How can a binder cover exposed hydrophobic side chains when charged ones of both signs lie close by? That is the problem at this site on FilI, the methanogenesis regulatory histidine kinase of Methanothrix harundinacea, where a short strand and neighbouring loops and helices mix the two kinds of chemistry.

Target sequence: RDRLLSASAAASYSLLVNYDIDQIIIDVLQLLGEAVEADRAYIFENQTVDGEVLMSQRYEWTKGEVEPQINNPVLQSLPYHPDSSTFYEIISRGRPYVGLVKDLPESERAYLAPQGIVSILIVPIFVEDRLWGFIGFDDCHRERFWSNGEISVLQVAAGSIGGAFIR

Starting nanobody (VHH): DVQLVESGGGLVQPGGSLRLSCAASGFTFSRYHMGWFRQAPGKEREFIGQISESGGYTYYEVSEKGRFTISRDNSKNTLYLQMNSLRPEDTAVYYCAASKYWSDYWEYDYWGQGTLVTVSS

Predicted complex (target, then binder):
């Protein structure tokens, strides 16, 4: 717990004082990913094309030999599928999307399980009250429990990331 | 009509042990992760731990490690909390709760009414 608080503070400070946003975001993902002992940490950005909201993976950190997804073209311009998935409804309201992949609805399991994800946490990123995107964390090996304390610290970190994107 | 009913509370001396039960009805018990909470007078409700729907995984808040054990019996729709080496600061109303999520973030779907545990000489 104390490791995550320290990592979140360091990440927030780095976002305030540095101007190379792309490199700082990668460093932030590493700090947070290591602090929560995740296998992947990543950021998706939303884009609106012809009235439809699409998500694209922009940044990724991976631990060791975990297969990166940053170059996976399936994760670019991906629709949220709100008719068959509750994901967009949950995160657009500012709530984290969290749990074991096996506990999720089939439509979401079919998408997440082939990526090797066992436990997932998604925290939305808002910029000027709009859902800009999200930060995510995967455990690909364990049925990892995500505590309210960890989630709360990561929600603060997501806010700092959103603030940096305004600049 | 969903019910979670805790039992087994009472007065116990410091250093003693107590086993709480939580009987569930009105929902499919085996599809829910189950948690224990406690609330001492004048304090916020405190998370003790959660056990997965199958009983295969258990998460405990660090301060309770080693003294409390959560278990469940899905054939009897019952959740248990074994408490050992009890201390006066363990005096509280103990609640069971059911969640769809393997996390303590979400509001739990169902809550019990609580059972009082008093640890006193």
């Amino acid at each position: 717990r104390d490791r995550l608080l320290s990592a979140s503070a360091a990440a927030s400070y780095s976002l305030l004082v540095n101007y190379d946003i792309d490199q700082i975001i990668i460093d932030v993902l590493q700090l947070l990913g290591e602090a929560v002992e995740a296998d992947r940490a990543y950021i998706f950005e939303n884009q609106t094309v012809d009235g439809e909201v699409l998500m694209s993976q922009r940044y990724e950190w991976t631990k060791g030999e975990v297969e990166p997804q940053i170059n996976n073209p399936v994760l670019q311009s991906l629709p949220y599928h709100p008719d068959s998935s509750t994901f967009y409804e949950i995160i657009s309201r500012g709530r984290p999307y969290v749990g074991l992949v096996k506990d999720l609805p089939e439509s979401e399991r079919a998408y997440l399980a082939p990526q090797g994800i066992v436990s997932i946490l998604i925290v939305p990123i808002f910029v000027e009250d709009r859902l800009w995107g999200f930060i995510g964390f995967d455990d690909c090996h364990r049925e990892r429990f995500w505590s309210n304390g960890e989630i709360s610290v990561l929600q603060v970190a997501a806010g700092s990331i959103g603030g940096a994107f305004i600049r | 009509d969903v019910q979670l009913v805790e039992s087994g509370g009472g007065l116990v001396q410091p250093g003693g042990s107590l086993r709480l039960s939580c009987a569930a009805s009105g929902f499919t018990f085996s599809r829910y992760h189950m948690g224990w909470f406690r609330q001492a007078p004048g304090k916020e409700r405190e998370f003790i731990g959660q056990i997965s729907e199958s009983g295969g995984y258990t998460y405990y808040e660090v301060s309770e490690k080693g003294r409390f054990t959560i278990s469940r019996d899905n054939s009897k729709n019952t959740l248990y909390l074994q408490m050992n080496s009890l201390r006066p600061e363990d005096t509280a109303v103990y609640y069971c709760a059911a969640s769809k999520y393997w996390s303590d973030y979400w509001e739990y779907d169902y809550w019990g009414q609580g059972t009082l545990v008093t640890v006193s000489s």

Residues are numbered sequentially along each chain, with no antibody numbering scheme. All structures and binding outcomes here come from computation, and none has been measured. Each mutant carries one replacement and is compared with the baseline, the best design up to that point.

## Y59R

The binder's Y59, in CDR2, rests against F145 in a target loop. How does binding shift, if at all, with Y59R?

Prediction: It shifts sharply downward. No reliable bound arrangement emerges, probably because a flexible, charged arginine is a poor substitute for an aromatic ring against F145.

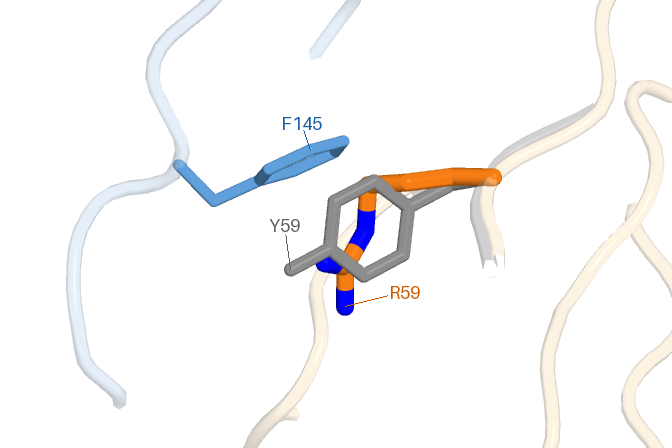
Close-up of Y59R near target F145, with the old side chain gray, the new one orange and the target blue. In every panel, a dashed line is a polar contact in that particular model; the text counts only contacts that most of the models share.

## S103V

The binder's S103, in CDR3, touches target V98 and hydrogen-bonds to the backbone of target W146. Is binding stronger or weaker with S103V?

Prediction: Much weaker. The mutant cannot be placed on the target with confidence. Valine has no hydroxyl, so loss of the hydrogen bond is a likely cause.

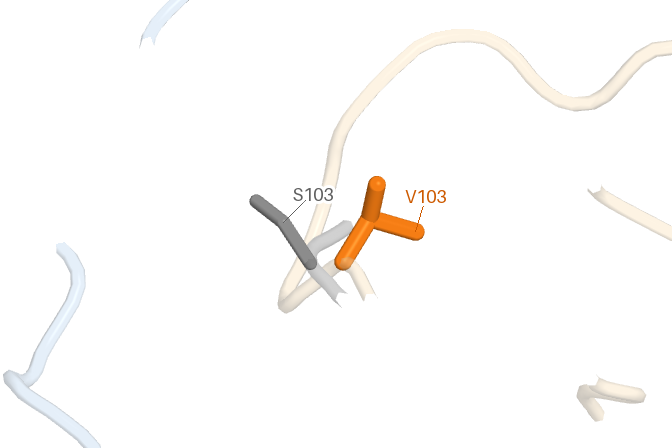
Close-up of S103V, with no target residue drawn.

## W102K

The binder's W102, in CDR3, lies against target L100 and F145 and hydrogen-bonds to the backbone of E143. Say we introduce W102K: gain, loss or no real change in binding?

Prediction: A large loss. The model finds no convincing complex. Lysine presumably cannot cover this hydrophobic patch as tryptophan does, and its charge would be costly to bury.

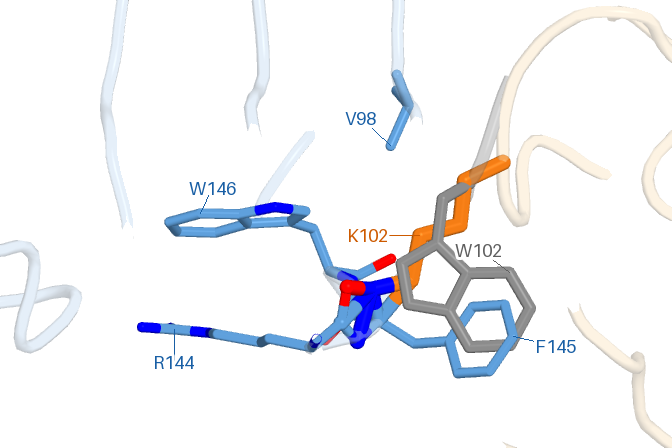
Close-up of W102K with target V98, R144, F145 and W146.

## S103T

The binder's S103 still meets target V98 and bonds to the W146 backbone. What is the verdict on S103T: tighter, looser or the same?

Prediction: Tighter, and this mutant becomes the baseline. T103 keeps both interactions, and its extra methyl group may improve the fit. Threonine and valine are similar in shape, so their opposite outcomes point to the hydroxyl as the important feature.

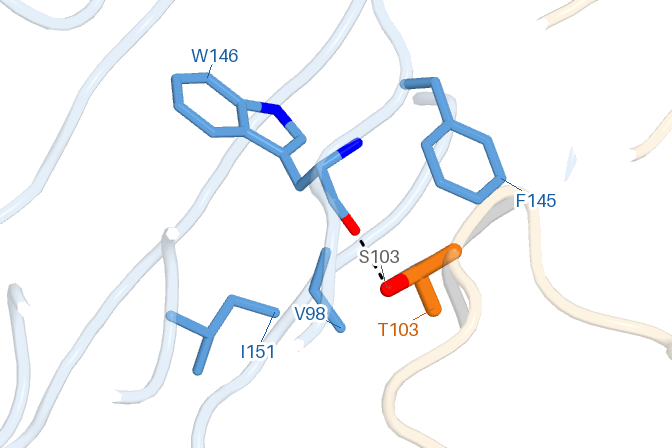
Close-up of S103T with target V98, F145, W146 and I151.

## Q50V

The binder's Q50, in CDR2, sits against target F145. Would the Q50V mutant lose grip on the target?

Prediction: No, its grip stays about the same, and the baseline keeps Q50. Valine also touches F145, which suggests that the glutamine amide contributes little.

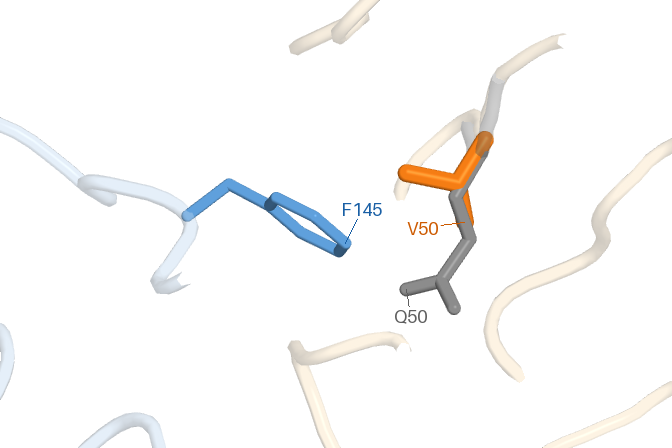
Close-up of Q50V with target F145.

## Q50G

Q50G removes that same binder side chain from beside target F145. What does this do to recognition of the target?

Prediction: Recognition improves greatly, and G50 joins the baseline. Glycine makes no lasting target contact itself, but binder Y57 now reaches target R142 and binder Y59 reaches target S147. Binder E53 trades one like-charged target neighbour, D103, for another, E143. The space freed may let CDR2 settle in a way that neither glutamine nor valine allows.

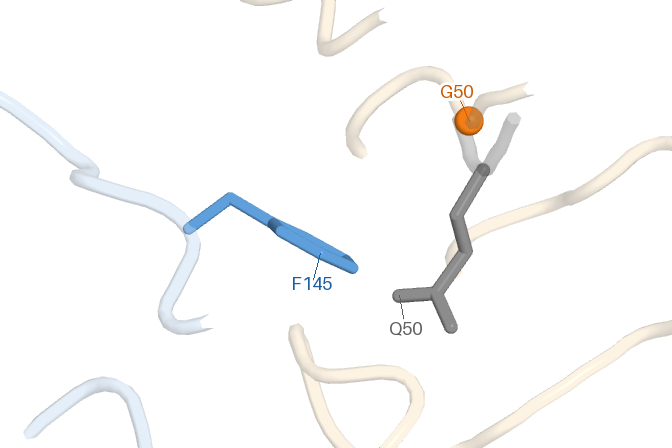
Close-up of Q50G with target F145.

## W102L

The binder's W102 covers target L100 and F145 and bonds to the E143 backbone. Which way, if any, does W102L move binding?

Prediction: Steeply downward, with no dependable model of the complex. Taken with the lysine result, this suggests that hydrophobicity alone is insufficient, and that tryptophan's broad ring, its hydrogen bond or both are needed.

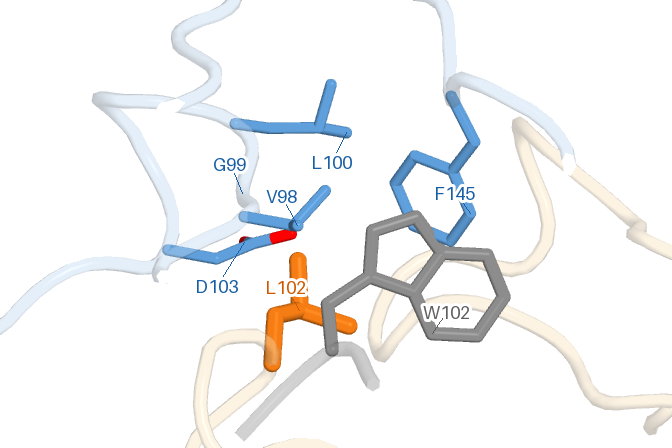
Close-up of W102L with target V98, G99, L100, D103 and F145.

## E53Q

The binder's E53, in CDR2, forms a salt bridge with target K102 while lying near the negative target E143. Which word fits binding with E53Q: stronger or weaker?

Prediction: Weaker, by a wide margin. The binder's placement becomes uncertain. Giving up the salt bridge probably costs more than relieving the repulsion saves.

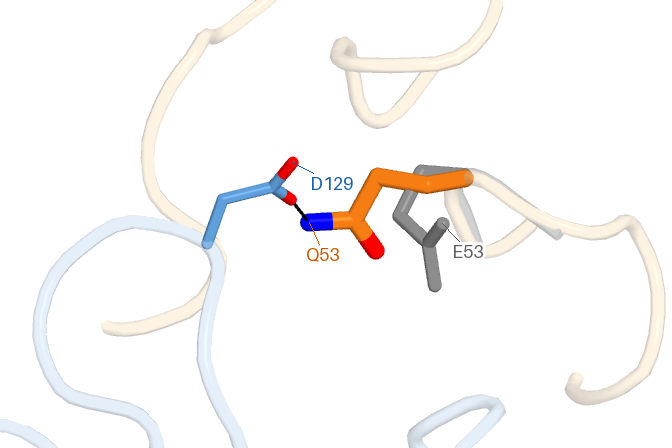
Close-up of E53Q with target D129.

## E53D

Suppose E53D instead shortens the binder side chain that pairs with target K102. Is that a gain, a loss or no real change?

Prediction: A gain, and D53 enters the baseline. The salt bridge persists, although the acidic target residues D103 and E143 are now both close. The contacts alone do not explain the gain, but a shorter side chain may give up less freedom on pairing.

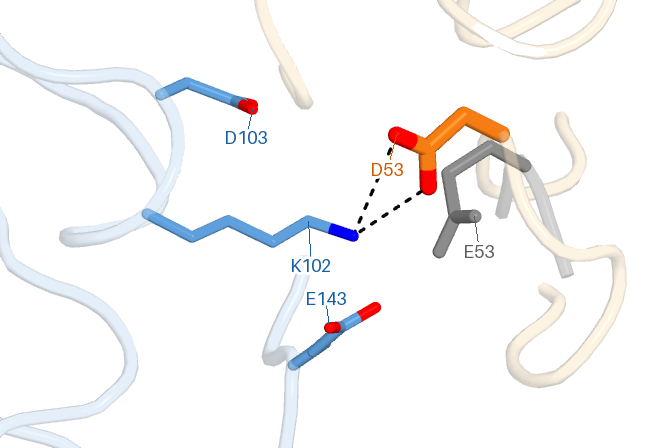
Close-up of E53D with target K102, D103 and E143.

## Y57H

The binder's Y57, in CDR2, leans on the target loop at R142 and E143. Does Y57H leave binding tighter, looser or the same?

Prediction: Looser, so Y57 stays. Histidine keeps E143 but loses R142, and binder D104 parts from target S147. New contacts form from binder H33, Y101 and W102 to target D103, L104 and R144, respectively, but apparently do not compensate. The smaller ring may span the loop less well.

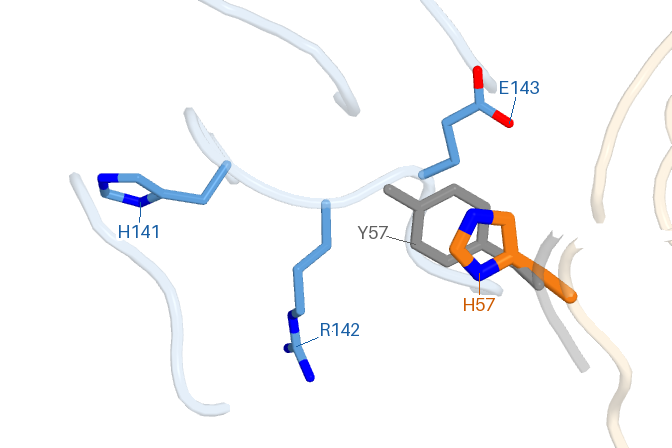
Close-up of Y57H with target H141, R142 and E143.

## W106M

The binder's W106, in CDR3, lies across target R95, P96 and V98. If W106M is made, does the binder lose grip?

Prediction: Yes, its grip loosens greatly. No trustworthy binding geometry is found. Methionine is hydrophobic but narrow and flexible, and this surface may need a flat ring.

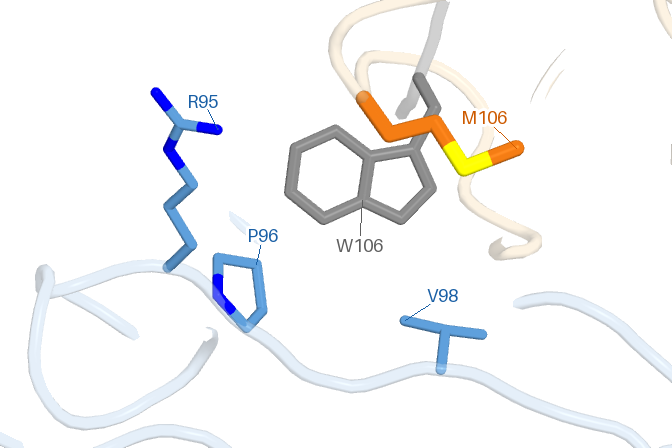
Close-up of W106M with target R95, P96 and V98.

## H33K

The binder's H33, in CDR1, hydrogen-bonds to D103 in a target helix. How does H33K affect recognition?

Prediction: Recognition suffers badly, and the complex is left poorly defined. Lysine could in principle pair with the aspartate, but its reach may be unsuitable, or the adjacent target K102 may repel it.

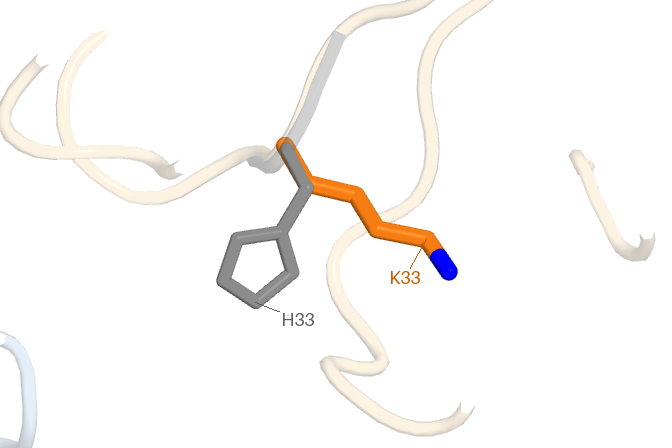
Close-up of H33K, with no target residue drawn.

## W106Y

The baseline still has W106 against target R95, P96 and V98. How does binding shift, if at all, with W106Y?

Prediction: It shifts slightly upward, and Y106 is carried forward. Tyrosine stays against R95 and V98 and hydrogen-bonds to the backbone of P96 and V98, while binder W102 adds packing against target E143. Unlike methionine, tyrosine preserves an aromatic face, and the new bonds may account for its small edge.

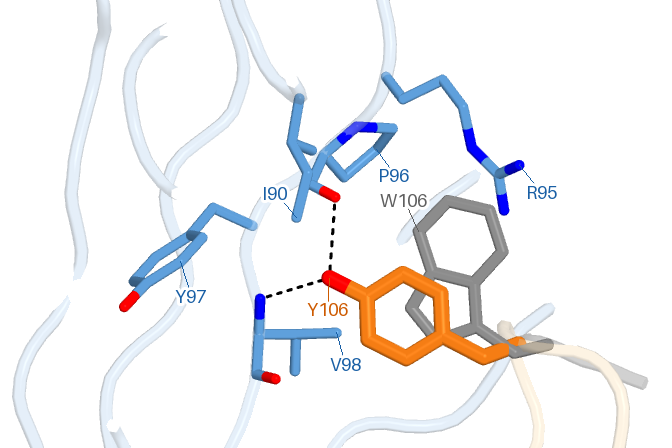
Close-up of W106Y with target I90, R95, P96, Y97 and V98.

## Y105L

The binder's Y105, in CDR3, touches target P96 and the target helix at N148 and I151. Is binding stronger or weaker with Y105L?

Prediction: Far weaker, so Y105 remains. The mutant has no well-supported position on the target. Leucine is probably too short to bridge loop and helix as tyrosine does.

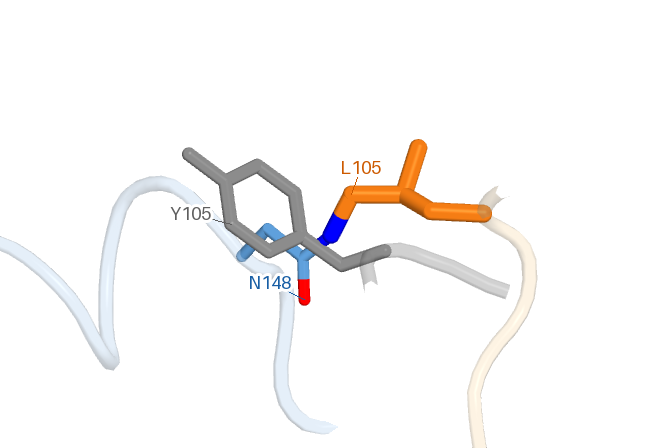
Close-up of Y105L with target N148.

## Which design ranks highest?

The Q50G/E53D/S103T/W106Y mutant does. Its interface is modelled with confidence, and its predicted binding is far better than that of the starting design.

Final sequence: DVQLVESGGGLVQPGGSLRLSCAASGFTFSRYHMGWFRQAPGKEREFIGGISDSGGYTYYEVSEKGRFTISRDNSKNTLYLQMNSLRPEDTAVYYCAASKYWTDYYEYDYWGQGTLVTVSS

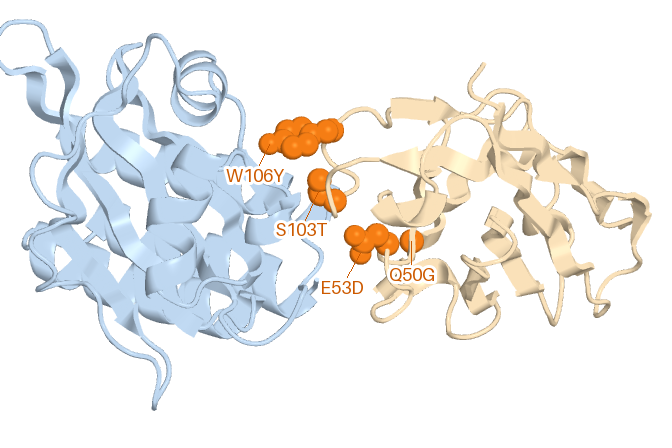
The whole final complex, with the target pale blue, the binder pale orange and the side chains that differ from the start as orange spheres.

## What does this target want from a binder?

The predictions favor aromatic cover for the target's hydrophobic residues. Binder F47, Y59 and W102 gather around target F145, with W102 also covering L100, while glycine at binder position 50 appears to leave useful room. Binder Y105 and Y106 cover the region around target P96 and V98, and binder Y57 spans target R142 and E143.

They also favor well-placed polar groups: histidine at 33 for target D103, an acid at 53, preferably aspartate, for target K102, and a hydroxyl at 103, preferably threonine, for the target's W146 backbone. Binder D104 bonds to the backbone of target N148, though it and the framework residue F47 are untested by replacement.

The predictions argue against exchanging the tested interface rings for aliphatic or positively charged side chains, shrinking Y57 to histidine, neutralising position 53 or removing the hydroxyl at 103.